Antibody variants against a YlmC/YmxH family sporulation protein

Target, a YlmC/YmxH family sporulation protein from Bacilli (possibly one domain of it): MVTLSELQTKEVIIISDGKRVGHISDLEIDPIRGRITALIVYLREKNGLFGKADELIIYWDQIVTIGIDVILVRDANGQRLLID

Starting antibody Fv, numbered sequentially along each chain: VH: EVQLVQSGAEVKKPGASVKVSCKASGYTFTDYLMHWVRQAPGQGLEWIGGIGPDLGTAYYRRKFQGRVTMTADTSTSTVYMELSSLRSEDTAVYYCARLAFTSRTYLFYLDYWGQGTLVTVSS VL: DVQVTQSPSSLSASVGDRVTITCRSSQSLENPDGYSSLSWYLHKPGKAPQLLIYDVSNRASGVPDRFSGSGSGTDFTLTISSLQPEDFATYYCLQNRFEPYTFGQGTKVEIK

Modelled complex:
């Protein structure tokens, strides 16, 4: 069992290149089925061009493991939104 | 002591399937990913894919997509790799290897390996 | 796919020799934080491969200090400062910056 606050303490890492993308900011929920469908990371403002509107959506089937300190994810279809 | 113990050698005919097991001990099974690598006779090492045992999420090198299935059984701390539609070029020693990472840099590497399983595909 | 080419493909050496193996990647392995995703493995026939060096230059637990790694970007080197009898093996580098993960073709170190 894992709580949202526990999830938010974990660093999200893209397994293919070790990129740290940040921490879970929000959840996408299917309210009809009562299921979490995605984890959402609001991207850090490294260059200011993207603001707080930029987000990385991590669908549940992209999550490889939820560890103690990290959430390991894969790129969707080998393509991802890259900010830097 | 971390150990990865694989199932024994297999001889298969073309078109068949093989399922190789890799039993882990000496660490918390669900804390690490498991990868599979093979070596055909006279060839180098070739990465096949990996699996996260806690969620069962697997990912495969594109050339194996559709022929390989990786599964994990957390109750026995065992990962399986099944390769179907076998061809003679699938003859190789198949290794499981644990994927670890450096927490400061978040870089990954294969720190412990199984002893290997020879799969021979011949008519 | 990222190509990783080792040099030499084989070499003959005597105990006590300094051995240098290079690994060249077709693309830079450096991530945005400046770290490169390259590791080195030792493989003897009939045995499991063994991790020697991770993250370019860090020795794995139990690996003697005669093994060292260096490099950045596209060019990497494994050095054995004084070859020992147990070091005769095939050595592989691995890049895992890009999928698919790719190994070098291997460098066989043989007794002269």

Every structure and binding outcome described here was computed, and none was measured.

Design 1. Heavy-chain L55Q with light-chain F98L gave a poorer predicted binder than the starting antibody, which remained the baseline. Heavy-chain L55 had rested against target I63 and I66, while light-chain F98 only grazed target S16. The variant could not be placed reliably on the target. A polar amide may have suited the two isoleucines less than leucine did, but the swaps were not tested separately.

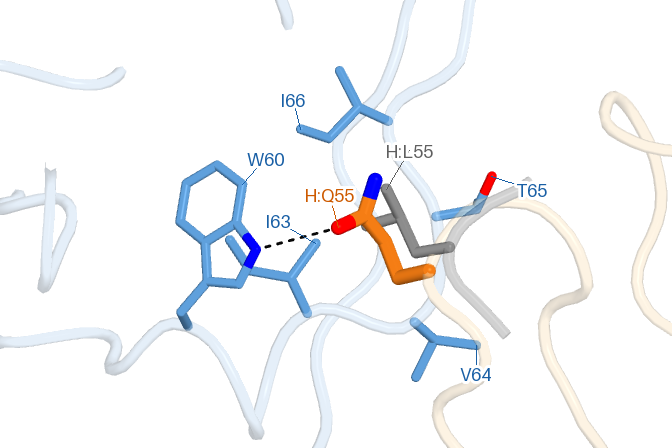
Heavy-chain L55Q with target W60, I63, V64, T65 and I66, showing the old side chain in gray, the new one in orange and the target residues in blue. These views use one predicted model apiece and draw its polar contacts as dashes; the text follows the consensus of the predictions, so the two can differ.

Design 2. With heavy-chain G52A and light-chain Y101R, computed binding went down, and neither swap was kept. The glycine had lightly touched target V64, and the tyrosine target I15 and S16. No dependable binding geometry emerged. Crowding by the added methyl group or an awkwardly placed positive charge was possible, though such faint contacts explained little.

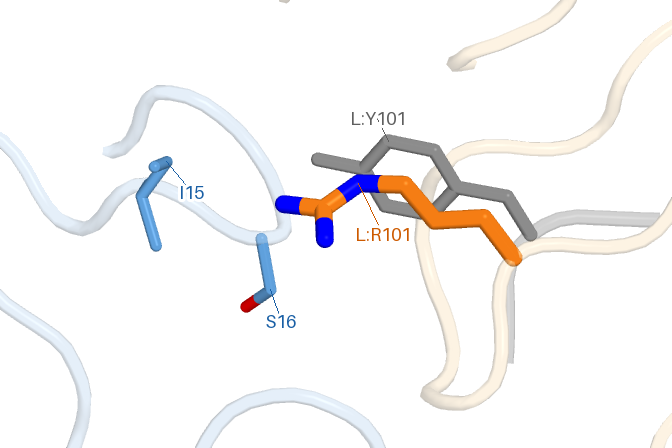
Light-chain Y101R beside target I15 and S16.

Design 3. Heavy-chain L33D and light-chain D33G were together expected to hurt, so the baseline stood. The leucine had sat among target I15, V64, T65 and L72, and the light-chain aspartate had formed a salt bridge with target R20. The new arrangement was uncertain, but burying a carboxylate in a largely hydrophobic patch and deleting a charge pair were both plausible costs.

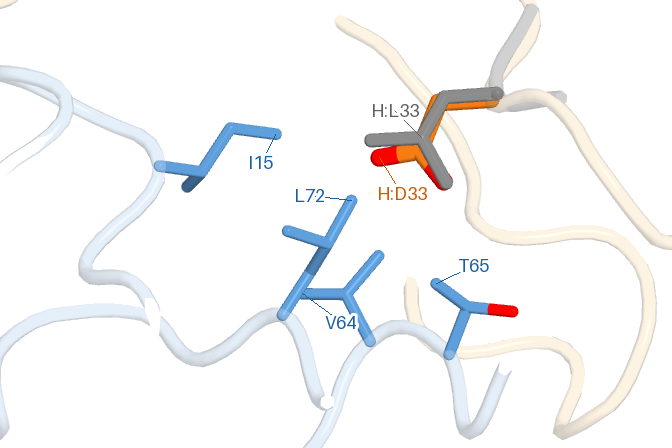
Heavy-chain L33D, overlaid on the earlier design's pose, with target I15, V64, T65 and L72.

Design 4. The modelled interface improved with heavy-chain D54F and light-chain N96S, and this design became the baseline. The aspartate had hydrogen-bonded to target T65 and the backbone of I66, whereas phenylalanine merely brushed them. Light-chain position 96 lost a faint contact with target S16, and heavy-chain L55 lost target I66. At target D17, light-chain R97 exchanged packing for a hydrogen bond to the backbone, and light-chain F98 gained packing. The benefit may have come from this resettling, since contacts at the swapped positions did not account for it.

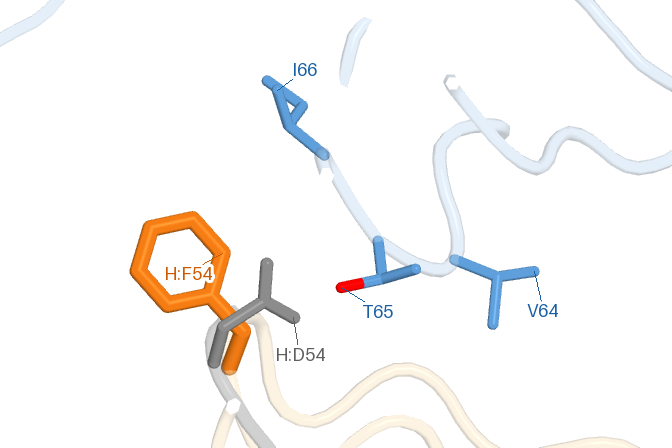
Heavy-chain D54F near target V64, T65 and I66.

Design 5. Heavy-chain T30S/T57F produced a far poorer predicted binder and was set aside. Heavy-chain T30 had scarcely reached target T65, but heavy-chain T57 had hydrogen-bonded to the backbone of target I63 and lain against I63 and V64. Phenylalanine is much bulkier and has no hydroxyl, which made it the likelier cause, although there was no trustworthy model of the complex to confirm this.

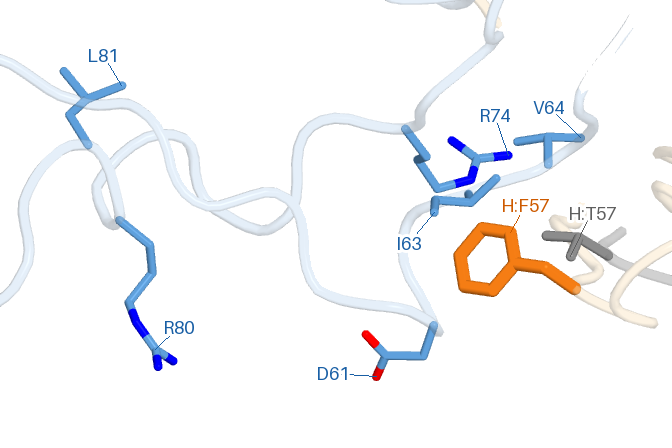
Heavy-chain T57F with target D61, I63, V64 and R74.

Design 6. Heavy-chain T57K and light-chain P32E sent computed binding up, and both joined the baseline. Lysine gave up threonine's bond to target I63 but stayed against V64 and reached target D61, forming a salt bridge and a hydrogen bond to its backbone. Where proline had made no lasting contact, glutamate met target K19 and bonded to the backbone of R20. Heavy-chain D31 and Y59 also picked up target I68 and I15, respectively, while heavy-chain F108 lost target I15. Each new charge complemented its surroundings, so either swap could have contributed.

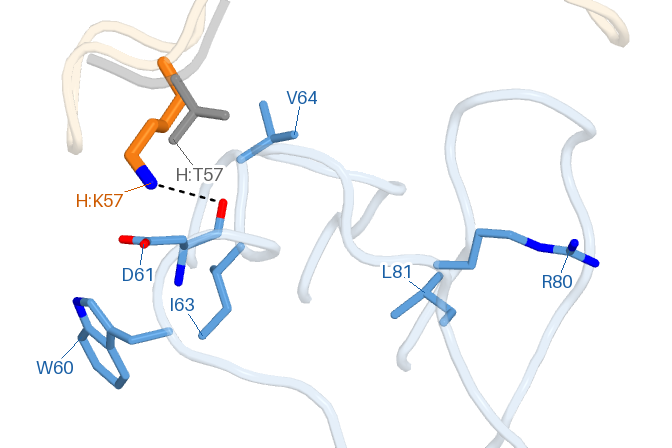
Heavy-chain T57K with target W60, D61, I63 and V64.

Design 7. Light-chain F98Q left computed binding about the same and was not adopted. Glutamine lay against target D17 as phenylalanine had, suggesting that this loop contact did not need an aromatic ring. Light-chain E32 lost its hydrogen bond to the backbone of target R20 at no evident cost.

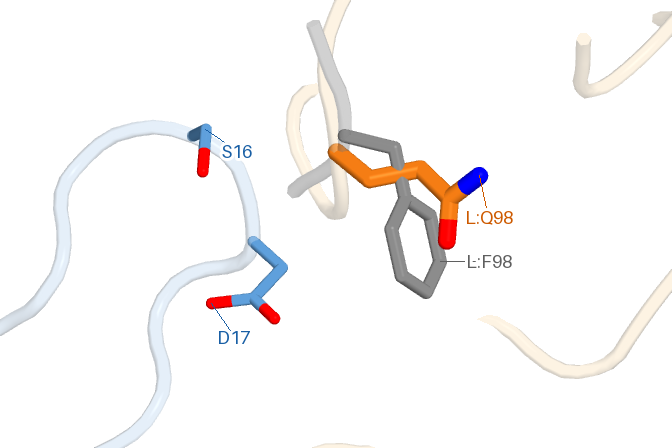
Light-chain F98Q beside target S16 and D17.

Design 8. Light-chain F98K was expected neither to help nor to hurt, and the baseline stayed. Lysine only skimmed target S16 and D17, forming no salt bridge despite the nearby acid, and the bond from light-chain E32 to target R20 again disappeared. Close packing at this position appeared dispensable.

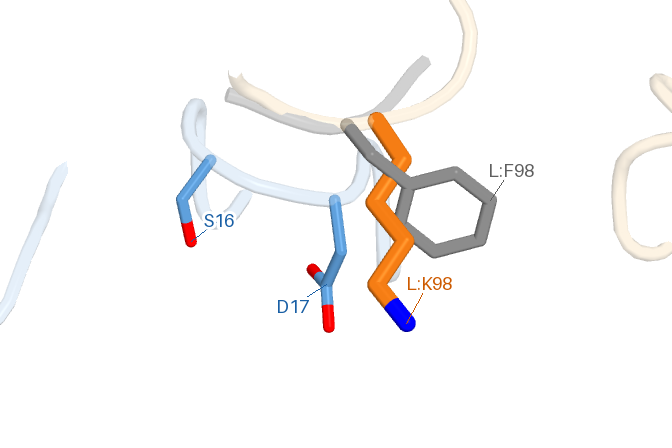
Light-chain F98K beside target S16 and D17.

Design 9. Under heavy-chain L55Q/Y106K the modelled interface deteriorated, and both swaps were dropped. Tyrosine had covered target E11, I13 and R20 and hydrogen-bonded to R20; lysine made a salt bridge with E11 but lost I13 and that bond. Glutamine traded leucine's packing against target I63 for contact with target W60 and hydrogen bonds to both residues' backbones. Heavy-chain T30 and F54 gained contacts nearby, while heavy-chain Y59 lost target V64. The added polar bonds apparently did not repay the lost hydrophobic contacts.

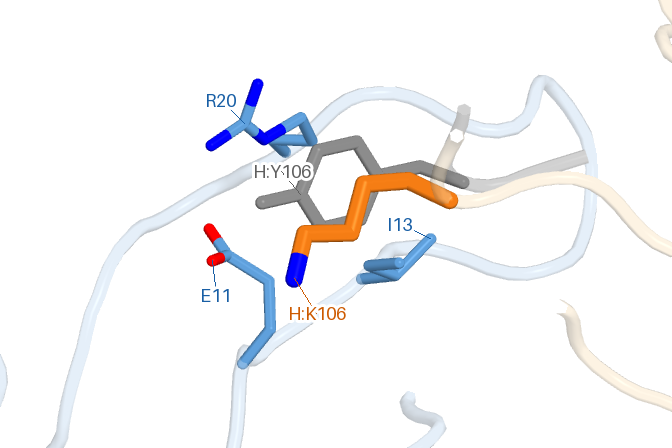
Heavy-chain Y106K with target E11, I13 and R20.

Design 10. Heavy-chain D31E yielded a comparable predicted binder, so aspartate was retained. Both acids leaned on target I68, and no other contact shifted. The extra methylene seemed to offer nothing beside a residue with no charge to pair with.

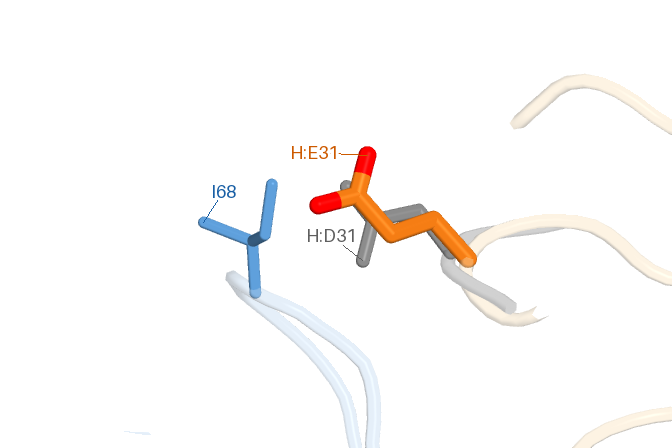
Heavy-chain D31E next to target I68.

Design 11. With heavy-chain Y59L and light-chain F98H, computed binding went down sharply, leaving the baseline in place. Tyrosine had spanned target I15, V64 and R74, and phenylalanine had touched target D17. The variant had no convincing bound position. Because light-chain position 98 had tolerated other side chains, suspicion fell on the leucine, probably too short to replace the broad ring, though histidine was never tested alone.

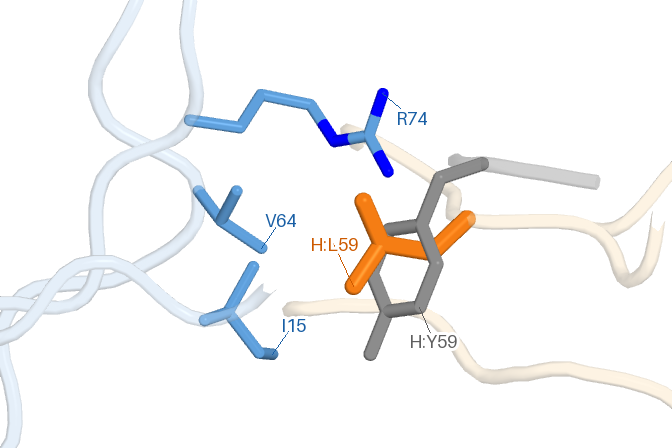
Heavy-chain Y59L with target I15, V64 and R74.

Design 12. Light-chain E99D was expected to hurt and was not carried forward. Aspartate preserved the packing and backbone hydrogen bond with target S16 but lost the salt bridge to target R74. Heavy-chain Y59 also parted from target R74, and heavy-chain Y106 from target I13. New hydrogen bonds from heavy-chain D31 and K57 to the target backbone did not compensate. Since the charge was unchanged, glutamate's longer reach was probably what mattered.

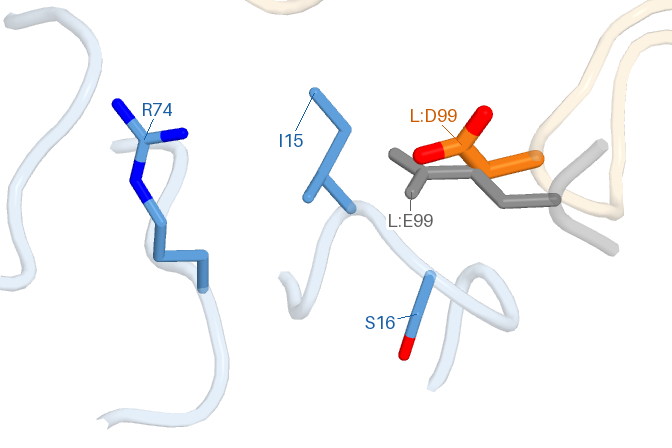
Light-chain E99D with target I15, S16 and R74.

Design 13. Heavy-chain F101W made a better predicted binder, which became the baseline. In the third heavy-chain binding loop, phenylalanine had contacted target I13, D69 and V70. Tryptophan instead hydrogen-bonded to D69 and lay across V70 and L72. Heavy-chain Y106 gained target V70 and heavy-chain F108 regained target I15, although heavy-chain D31 left target I68. The indole seemed to suit a hydrophobic patch with an acidic edge, supplying both a larger face and a hydrogen-bond donor.

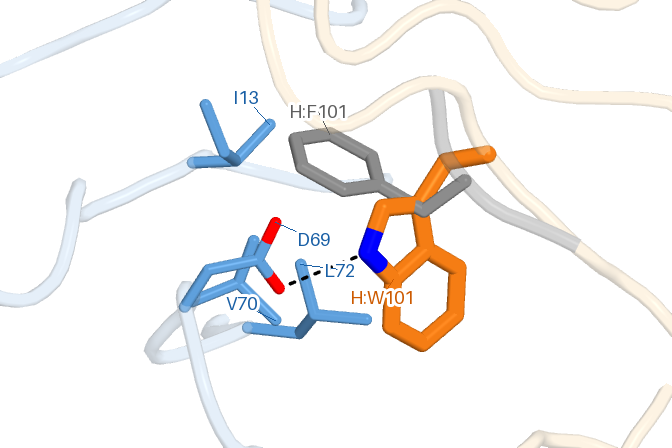
Heavy-chain F101W with target I13, D69, V70 and L72.

Design 14. After light-chain F98Y the modelled interface was about as good as before, and the swap was not kept. Either ring rested on target D17, and the added hydroxyl found no partner on the target.

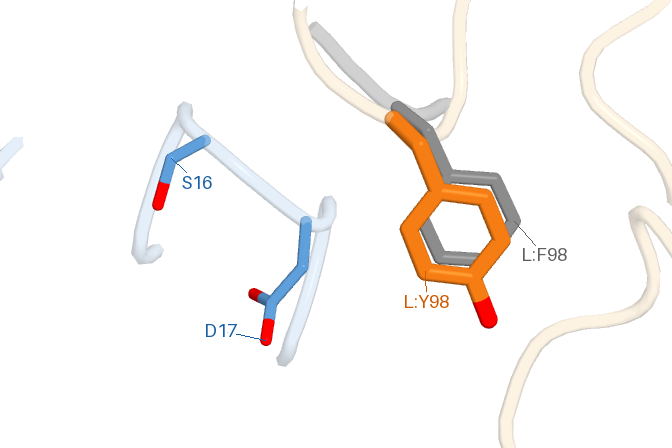
Light-chain F98Y beside target S16 and D17.

Design 15. Heavy-chain S103A with light-chain F98Y held computed binding roughly level, so the baseline was unchanged. Alanine, like serine, only just reached target D69, and tyrosine maintained the contact with target D17. Heavy-chain D31 returned to target I68 without clear benefit. The serine hydroxyl appeared to contribute little.

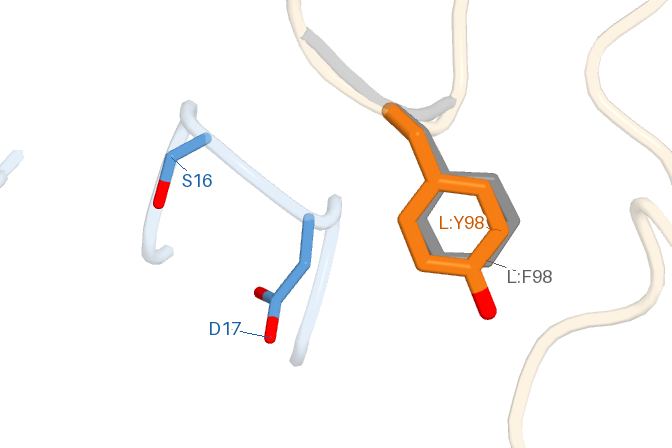
Light-chain F98Y with target S16 and D17.

Design 16. Heavy-chain L33Y/T105Q made the modelled interface deteriorate greatly and was discarded. Leucine had nestled against target V64, T65 and L72, whereas threonine had only marginal contact with target R20. The new contacts could not be established. Tyrosine may have been too large for the leucine's site, but an effect of the glutamine could not be excluded.

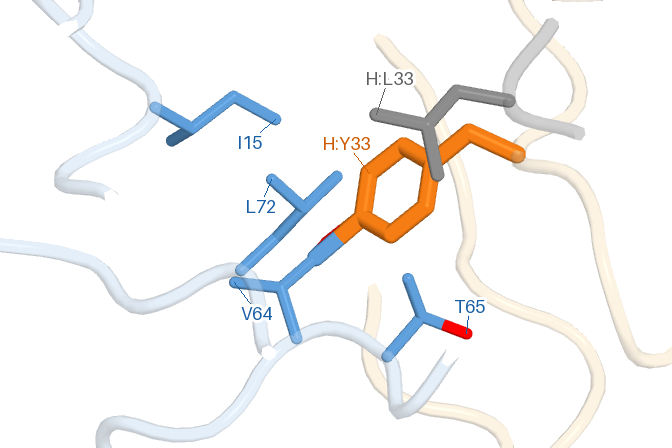
Heavy-chain L33Y with target I15, V64, T65 and L72.

Design 17. Heavy-chain W101D and light-chain E99D gave a much poorer predicted binder, and neither was retained. The complex was too uncertain to interpret. Replacing tryptophan removed the ring that had covered target V70 and L72 and may have set one acid against another at target D69. This probably compounded the cost of shortening the light-chain glutamate, which alone had broken the salt bridge to target R74.

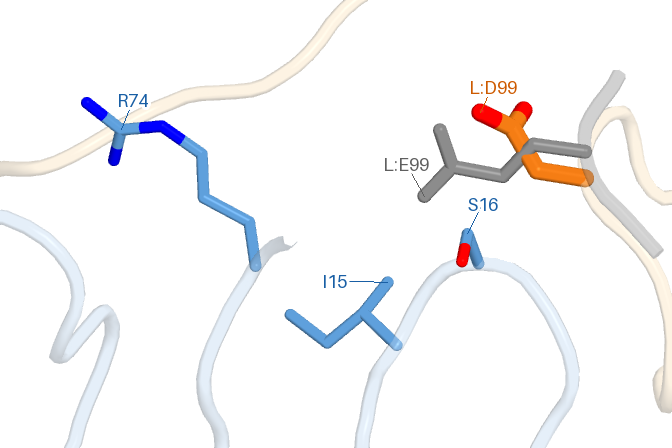
Light-chain E99D near target I15, S16 and R74.

The best overall was design 13, a far better predicted binder than the start, with an interface modelled at moderate confidence. It carried heavy-chain D54F/T57K/F101W and light-chain P32E/N96S.

Its sequence: VH: EVQLVQSGAEVKKPGASVKVSCKASGYTFTDYLMHWVRQAPGQGLEWIGGIGPFLGKAYYRRKFQGRVTMTADTSTSTVYMELSSLRSEDTAVYYCARLAWTSRTYLFYLDYWGQGTLVTVSS VL: DVQVTQSPSSLSASVGDRVTITCRSSQSLENEDGYSSLSWYLHKPGKAPQLLIYDVSNRASGVPDRFSGSGSGTDFTLTISSLQPEDFATYYCLQSRFEPYTFGQGTKVEIK

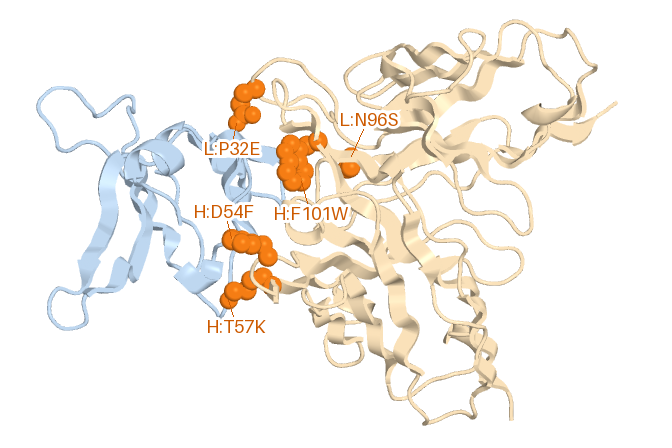
The whole final complex, with the target in pale blue, the antibody in pale orange and the side chains that differ from the start as orange spheres.

The predictions favored a binder that covered the target's hydrophobic residues I13, I15, I63, V64, V70 and L72. The heavy chain did this with leucines at 33 and 55 and aromatic rings at 59, 101, 106 and 108. Tryptophan at 101, which also bonded to target D69, was the only gain traced to a single swap. Around this core, the models favored complementary charges with enough reach: heavy-chain K57 near target D61, light-chain D33 against target R20, and light-chain E99 against target R74. Heavy-chain F54 and K57 and light-chain E32 and S96 were supported only as members of pairs.

Light-chain position 98 accepted glutamine, lysine or tyrosine, and heavy-chain positions 31 and 103 tolerated conservative swaps. The predictions argued directly against shortening light-chain E99. With less certainty, because these swaps came paired with others, they also disfavored charge or bulk at heavy-chain 33, glutamine at 55, a ring at 57, and replacing the rings at 59, 101 or 106 with smaller or charged side chains.